# Fitting a minibinder to a helical patch on acetyltransferase EpsM

This site on acetyltransferase EpsM, from Bacillaceae, poses a problem of mixed chemistry. Along a short helix and its neighboring strands and loops, hydrophobic side chains lie among serines, a histidine and charged groups. Covering nonpolar surface is generally favorable, but polar groups that lose contact with water need new partners.

Target sequence: MKKIVIIGAGGHSKVVQDIVEAMGEYRLMAILDDQYEVLKRKGNIYFGPILSYRSLFIHFEYKVIIAIGRNDLRLKIVNELNLDVMDYETVIHPTAIVGKNVSIGKGTVIMPNVVLNAGAKVGNHVIVNTSSVIEHDTHLDDFIHIAPSATLTGAVKVGTGSLIGAGSTVIPSITIGEWCTVGAGSTVIKDISDASTAVGSPARII

Starting minibinder: MSMRELLLADQMYRGFDRGDHDAMLDAARRLADILDDPAADDDDRREKQAIYRRLGEALRRYAPALSPANQRRVERIIAGR

Predicted complex (target, then binder):
């Protein structure tokens, strides 16, 4: 079984831990979060500050997933750890449906009941959250969060770091820039430029 | 893997982070001594050898930031001396 270490000990981490368990392919070795001041063992799992990953790598080989919901914090941690991209693991809940010719990067989590349809591309360190739909040929860059029940229809492009709010809908062929926020329940019918926040049905920049 | 071994690796990294290279290398030497246990069975010996190799890789990564004297200490630790 592959050894995995989870960074983050908050609410999102609980869900990622459940996915890892449901897949049945991993031994969870450690949960690392800066709320822990020193390395300690509880049962068969180690707990410690995030930089303890260095000590663990001396003792065994493992893959890493960053289970922290905020996109900017995941990026910050990736930059601080300076690991090879191949050290990160993507985890996919068994109920997710992954179509043909889908590509998924490293360090990404695909939540329960997600659909990734044909030709979809998902980058690194992305959260594709519960029951969201990524339609055919939609491209997600890195560090994106697609919140629960969001629907990205065909050929949508989303830039690095953007948050697509829960229950929102994006019509076909829309481009959403980098570090954008689409408010929960919004209907996006026009392109959204970098660093913008859009809300409503139809969504408007605010 | 024992908590003692893991905590020694952690002490090594914390010593480096704060610029206390004697503490760093003292912890590394103690860890290396534990890993060089001649009483281990074949499976334990292979595991400890792999850990020793990774300790050496970690020390070499940080060695350029150390004084020449401390770089020689790193090489002695890696060589098992």
């Amino acid at each position: 079984m592959k050894k995995i270490v989870i960074i983050g000990a908050g609410g999102h981490s609980k869900v990622v831990q459940d996915i890892v368990e449901a897949m049945g392919e991993y031994r969870l070795m450690a949960i690392l979060d800066d709320q822990y001041e020193v390395l300690k063992r509880k049962g068969n799992i180690y707990f410690g500050p995030i930089l303890s990953y260095r000590s663990l790598f001396i003792h065994f080989e493992y893959k890493v997933i960053i289970a922290i919901g905020r996109n900017d914090l995941r990026l910050k941690i990736v930059n601080e750890l300076n690991l090879d991209v191949m050290d990160y693991e993507t985890v996919i809940h068994p109920t997710a449906i992954v179509g043909k010719n889908v590509s998924i990067g490293k360090g990404t989590v695909i939540m329960p009941n997600v659909v990734l349809n044909a030709g979809a591309k998902v980058g690194n360190h992305v959260i594709v959250n519960t029951s969201s739909v990524i339609e055919h040929d939609t491209h997600l860059d890195d560090f994106i969060h697609i919140a629960p029940s969001a629907t990205l229809t065909g050929a949508v492009k989303v830039g690095t770091g953007s948050l697509i709010g829960a229950g929102s809908t994006v019509i076909p062929s829309i481009t959403i820039g980098e570090w954008c926020t689409v408010g929960a329940g919004s209907t996006v019918i026009k392109d959204i430029s970098d660093a913008s926040t859009a809300v409503g049905s139809p969504a408007r920049i605010i | 893997m024992s908590m003692r071994e893991l905590l020694l690796a952690d002490q090594m990294y914390r010593g480096f982070d704060r610029g206390d290279h004697d503490a760093m290398l003292d912890a590394a030497r103690r860890l290396a001594d534990i890993l060089d246990d001649p009483a281990a069975d074949d499976d334990d010996r292979r595991e400890k050898q792999a850990i020793y190799r990774r300790l050496g890789e970690a020390l070499r990564r940080y060695a350029p930031a150390l004084s020449p004297a401390n770089q020689r200490r790193v090489e002695r630790i890696i060589a098992g001396r």

The binder meets the site mainly through helices 1 and 3. Each variant is compared with the incumbent, the best design up to that point. All structures and binding outcomes here are computed predictions, not measurements.

## The two contacting helices

The first variant combines R53N and R61H in binder helix 3. R53 has no stable contact with the target, and R61 only grazes target N82. The pair is predicted to be tolerated, and the starting design remains the incumbent. Neither new residue engages the target. Binder R14 gains a hydrogen bond to the backbone of target E37, perhaps offsetting the loss of packing by binder L55 and A58 against target I58.

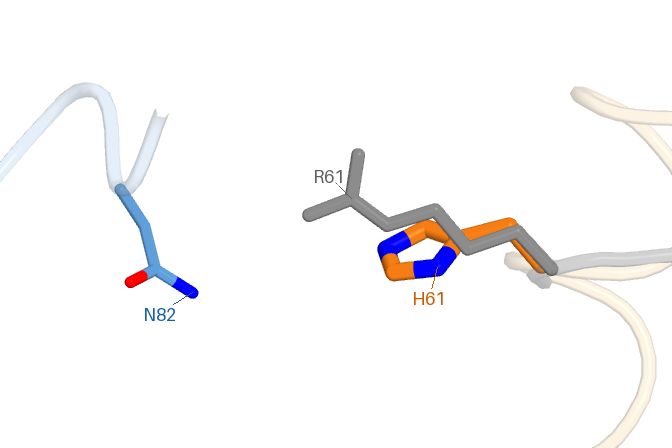
R61H near target N82, with the old side chain in gray, the new one in orange and the target in blue. Throughout, dashed lines are the polar contacts of just the one model drawn; the text follows the consensus of the predictions, so the two can differ.

A9I enlarges a helix 1 alanine that rests against target S55. Predicted affinity falls sharply. The isoleucine reaches target I58 as well as S55, but binder D10 loses its backbone hydrogen bond with S55, and binder M3 leaves target Y46. The branched side chain probably keeps the helix from seating closely.

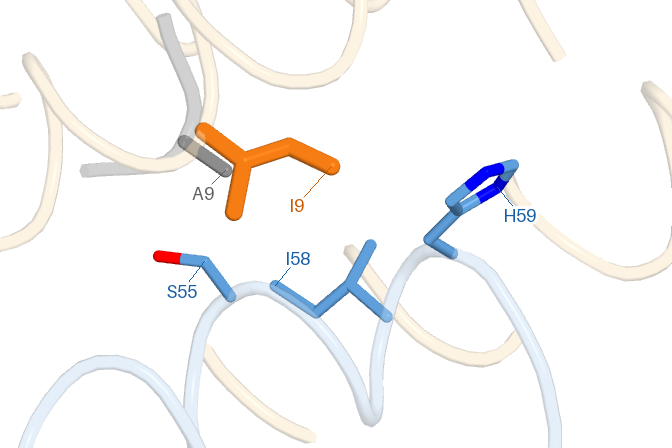
A9I with target S55, I58 and H59.

In helix 3, L55T replaces a leucine that lies against target I58. The edit is expected to reduce affinity. Threonine hardly reaches I58, binder A58 also loses touch with it, and binder R54 gives up its bond to the backbone of target H59. A shorter, more polar residue seems to cover the isoleucine poorly.

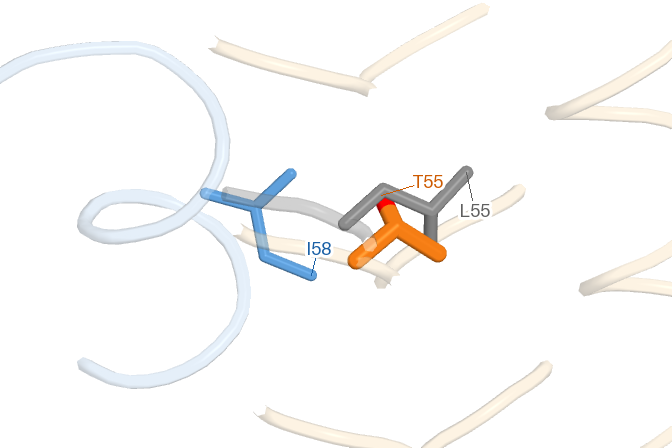
L55T beside target I58.

The next variant pairs M3A with R54M. Binder M3 contacts target K40 and Y46, while binder R54 leans on target I58 and hydrogen-bonds to the backbone of F57, I58 and H59. Together the edits are predicted to be severely damaging. No reliable bound arrangement emerges. Alanine offers less packing surface and methionine cannot replace arginine's hydrogen bonds, so either edit could be responsible.

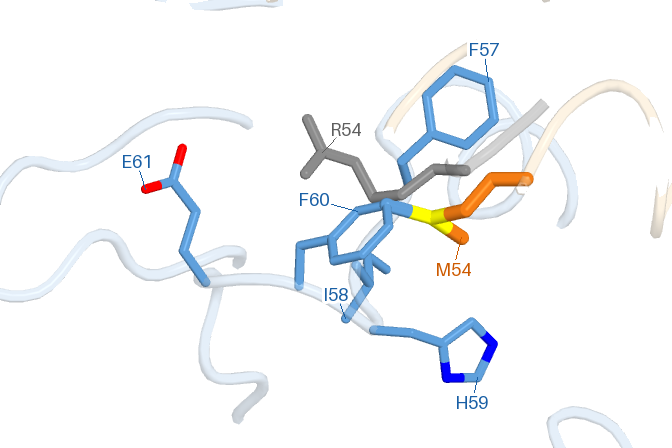
Binder R54M with target F57, I58, H59, F60 and E61.

## Helix 1 along the target's serines and arginine

D10E lengthens a helix 1 aspartate whose contact is a backbone hydrogen bond with target S55. This is predicted to strengthen binding, and the variant becomes the incumbent. Glutamate keeps that bond, adds hydrogen bonds to target S52 and S55, and nestles against both serines and L39. Its extra methylene likely brings the same charge within reach of the hydroxyls.

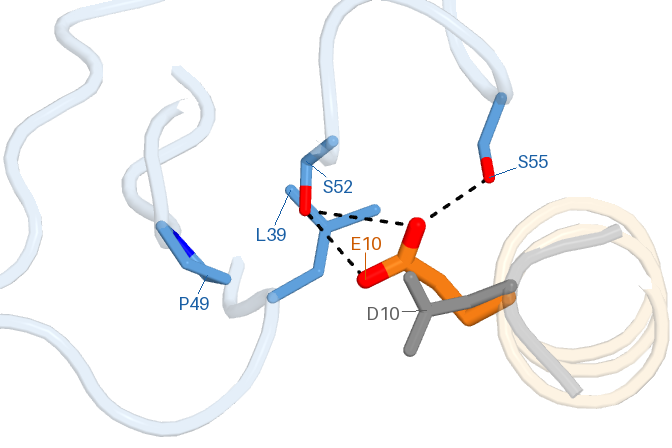
D10E among target L39, P49, S52 and S55.

Two turns along the helix, D17W replaces an aspartate that forms a salt bridge with target R54. A large drop in predicted affinity follows. Tryptophan finds target L51, but the salt bridge is gone. The nonpolar contact apparently cannot repay the lost charge pairing, and the ring's bulk may add to the cost.

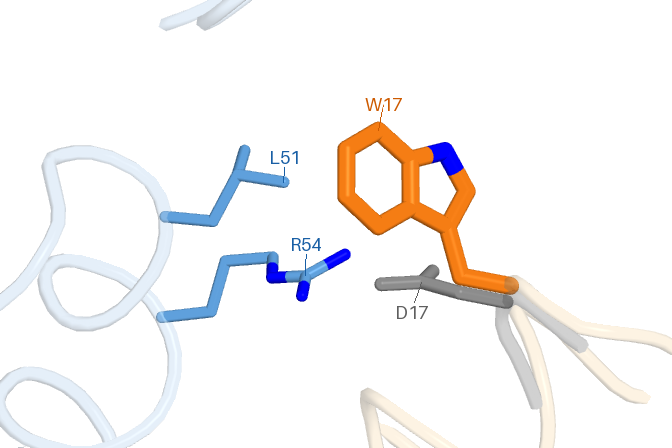
D17W with target L51 and R54.

M1R and E10M come together. The binder's terminal M1 touches target Y46, H59 and F60, while E10 engages target L39, S52 and S55. The combination is predicted to weaken binding greatly. Arginine keeps H59 and F60 but loses Y46, and M10 retains only L39. Losing the serine hydrogen bonds is a plausible cause, though the effects of the two edits cannot be separated.

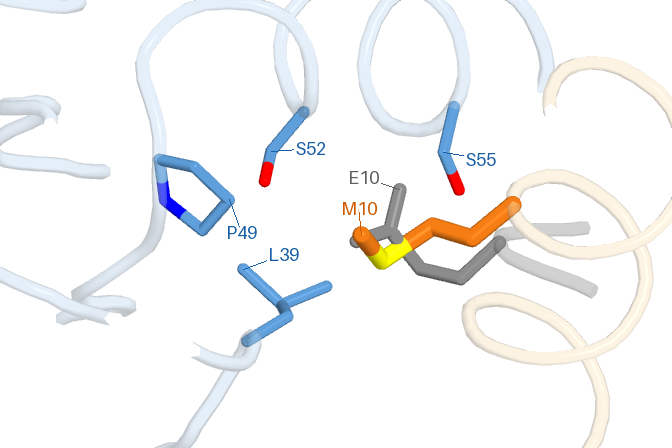
E10M with target L39, P49, S52 and S55.

## The binder's N-terminal region and target H59

M1P alone puts proline in place of the methionine lying against target Y46, H59 and F60. Predicted affinity is essentially unchanged, so the edit is not kept. Proline contacts H59 and F60 without Y46. Elsewhere, binder R54 gains a salt bridge to target E61 and binder L6 loses target L56, changes that may roughly cancel.

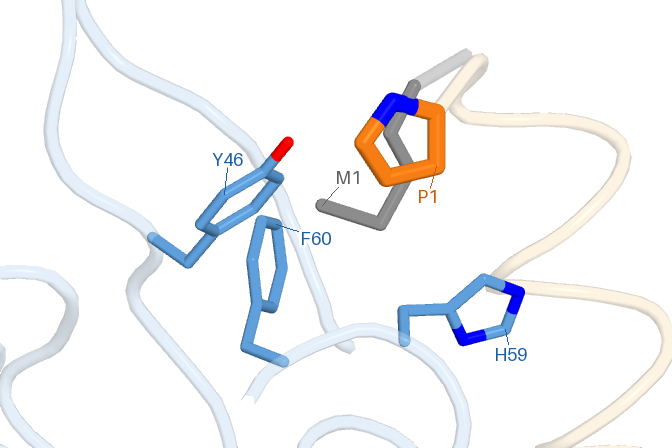
M1P with target Y46, H59 and F60.

A9E puts a long, charged side chain where the binder's alanine meets target S55. It is predicted to be highly damaging. The glutamate touches target S55, I58 and H59 and even hydrogen-bonds to H59, yet binder E10 loses its packing and backbone bond with S55. As with isoleucine, a larger residue here appears to gain contacts at its neighbor's expense.

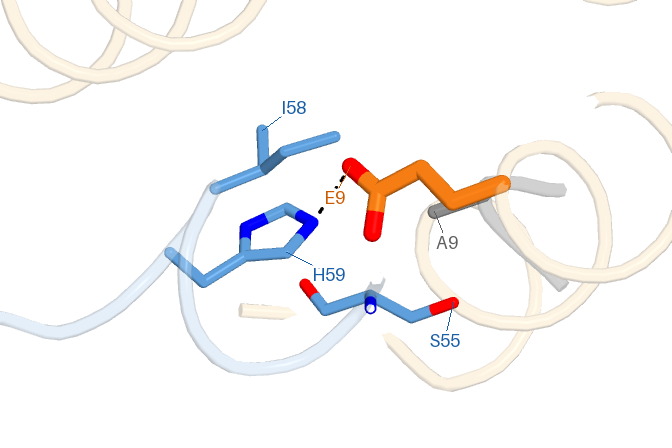
A9E with target S55, I58 and H59.

One turn earlier in helix 1, E5T shortens a glutamate that only brushes target H59. The edit is expected to enhance affinity, and it joins D10E in the incumbent. Threonine sits against H59 and makes both side-chain and backbone hydrogen bonds with it, while binder L6 gains a backbone bond to the same histidine. A compact hydroxyl-bearing residue probably suits this close approach better than a long, flexible one.

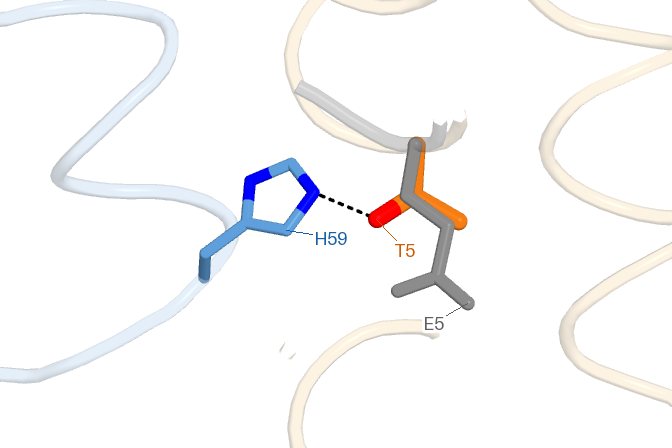
E5T beside target H59.

L6Y and Y13M alter two packing residues of helix 1. L6 lies among target L39, Y46, S55, L56 and H59, and Y13 spans target R54, S55 and I58. Predicted binding holds about level, leaving the incumbent in place. Y6 trades S55 for target F60 and hydrogen-bonds to Y46, whereas M13 keeps only R54. Binder T5 and E10 each lose a backbone bond. Gains at one position may be masking losses elsewhere.

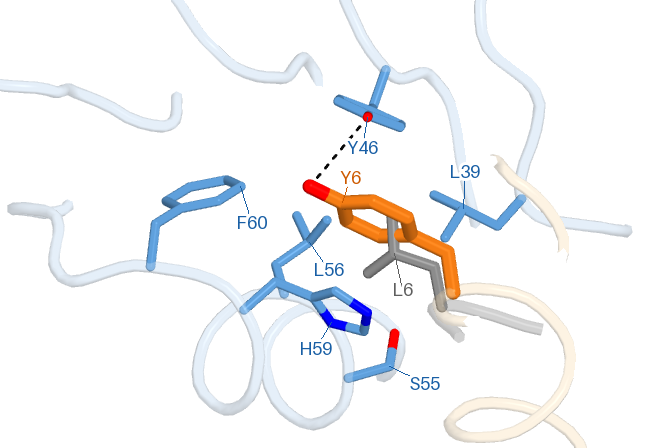
L6Y among target L39, Y46, S55, L56, H59 and F60.

M1P appears again, now with D37G. In this incumbent, M1 touches only target H59, and D37 sits in a binder loop without lasting target contact. Predicted affinity rises, and both edits are carried forward. Proline contacts target H59 and F60 and forms a backbone hydrogen bond with Y46, while G37 stays out of the interface. The new terminal contacts could explain the gain, but M1P was neutral before T5 was present and glycine may relax the loop, so neither edit earns sole credit.

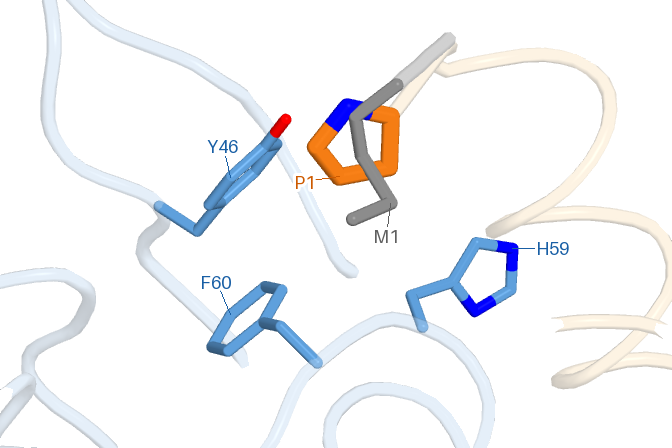
M1P beside target Y46, H59 and F60.

## The middle of helix 1

G15A adds a methyl group at a binder position with no persistent target contact. The edit is predicted to be tolerated but is not adopted. Alanine makes no contact either, and its usual advantage over glycine in helices brings no evident benefit here.

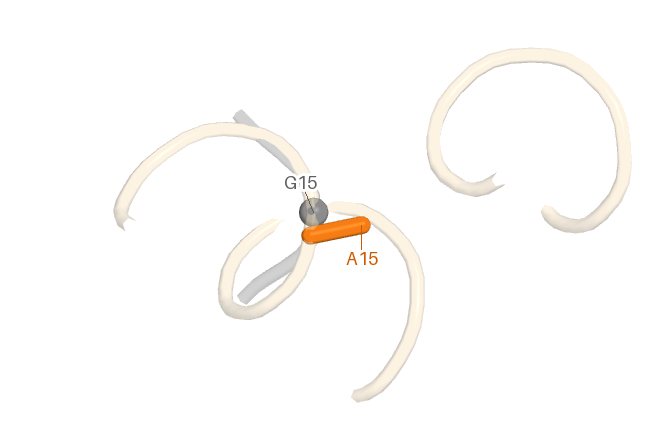
G15A, with no target residue near enough to be drawn.

E10D and Y13R shorten the glutamate bonded to target S52 and S55 and replace the tyrosine covering target R54, S55 and I58. The pair is expected to reduce affinity steeply. The binder can no longer be placed on the target with confidence. Aspartate has already ranked below glutamate at position 10, and the new arginine may be repelled by target R54, but their shares are unknown.

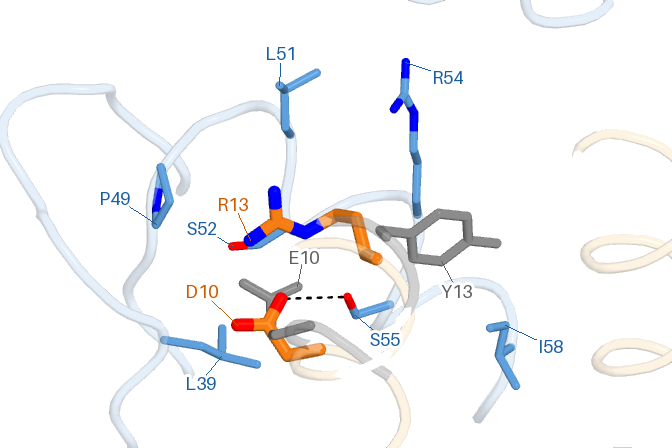
E10D and Y13R with target L39, P49, L51, S52, R54, S55 and I58.

Y13W swaps that same tyrosine, lying across target R54, S55 and I58, for a larger ring system. Little changes in predicted affinity, and the incumbent stands. Tryptophan covers the same residues, and binder Y62 gains a hydrogen bond to target N82. A broad packing surface seems to matter more here than tyrosine's hydroxyl.

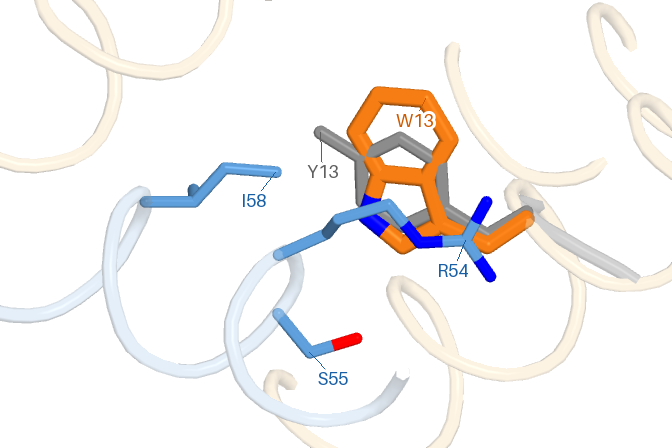
Y13W with target R54, S55 and I58.

## The whole interface

The best design carries M1P, E5T, D10E and D37G. It is predicted to bind far more strongly than the start, with a confidently modelled interface.

Final sequence: PSMRTLLLAEQMYRGFDRGDHDAMLDAARRLADILDGPAADDDDRREKQAIYRRLGEALRRYAPALSPANQRRVERIIAGR

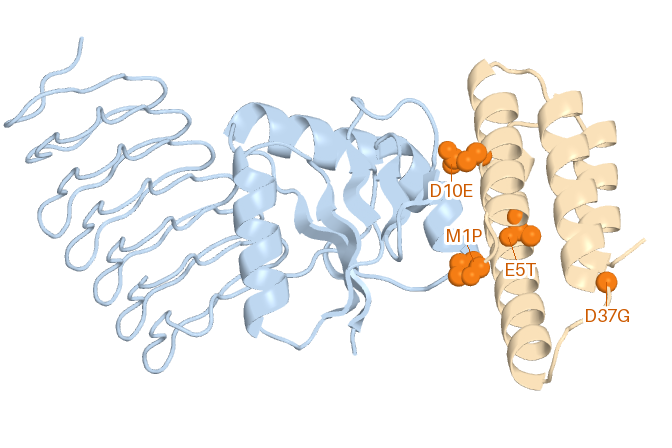
The final complex, with the target in pale blue, the binder in pale orange and side chains that differ from the start as orange spheres.

On binder helix 1, the predictions favor polar groups with the right reach: threonine at position 5 for target H59, glutamate at 10 for target S52 and S55, and aspartate at 17 for target R54. Between them, binder M3, L6 and an aromatic residue at 13 supply packing, while position 9 does best as a small alanine. Proline at 1 is favored in combination with T5 and G37.

On helix 3, the favored design keeps arginine at 54 to bond with the target backbone from F57 to H59, and leucine at 55 to cover target I58 alongside binder I51 and A58.

The predictions argue against enlarging position 9, trading the salt bridge at 17 for bulk, or making 55 short and polar. Less certainly, because the evidence comes from paired edits, they also disfavor removing the hydrogen-bonding groups at binder positions 10 and 54 or placing a positive charge at 13.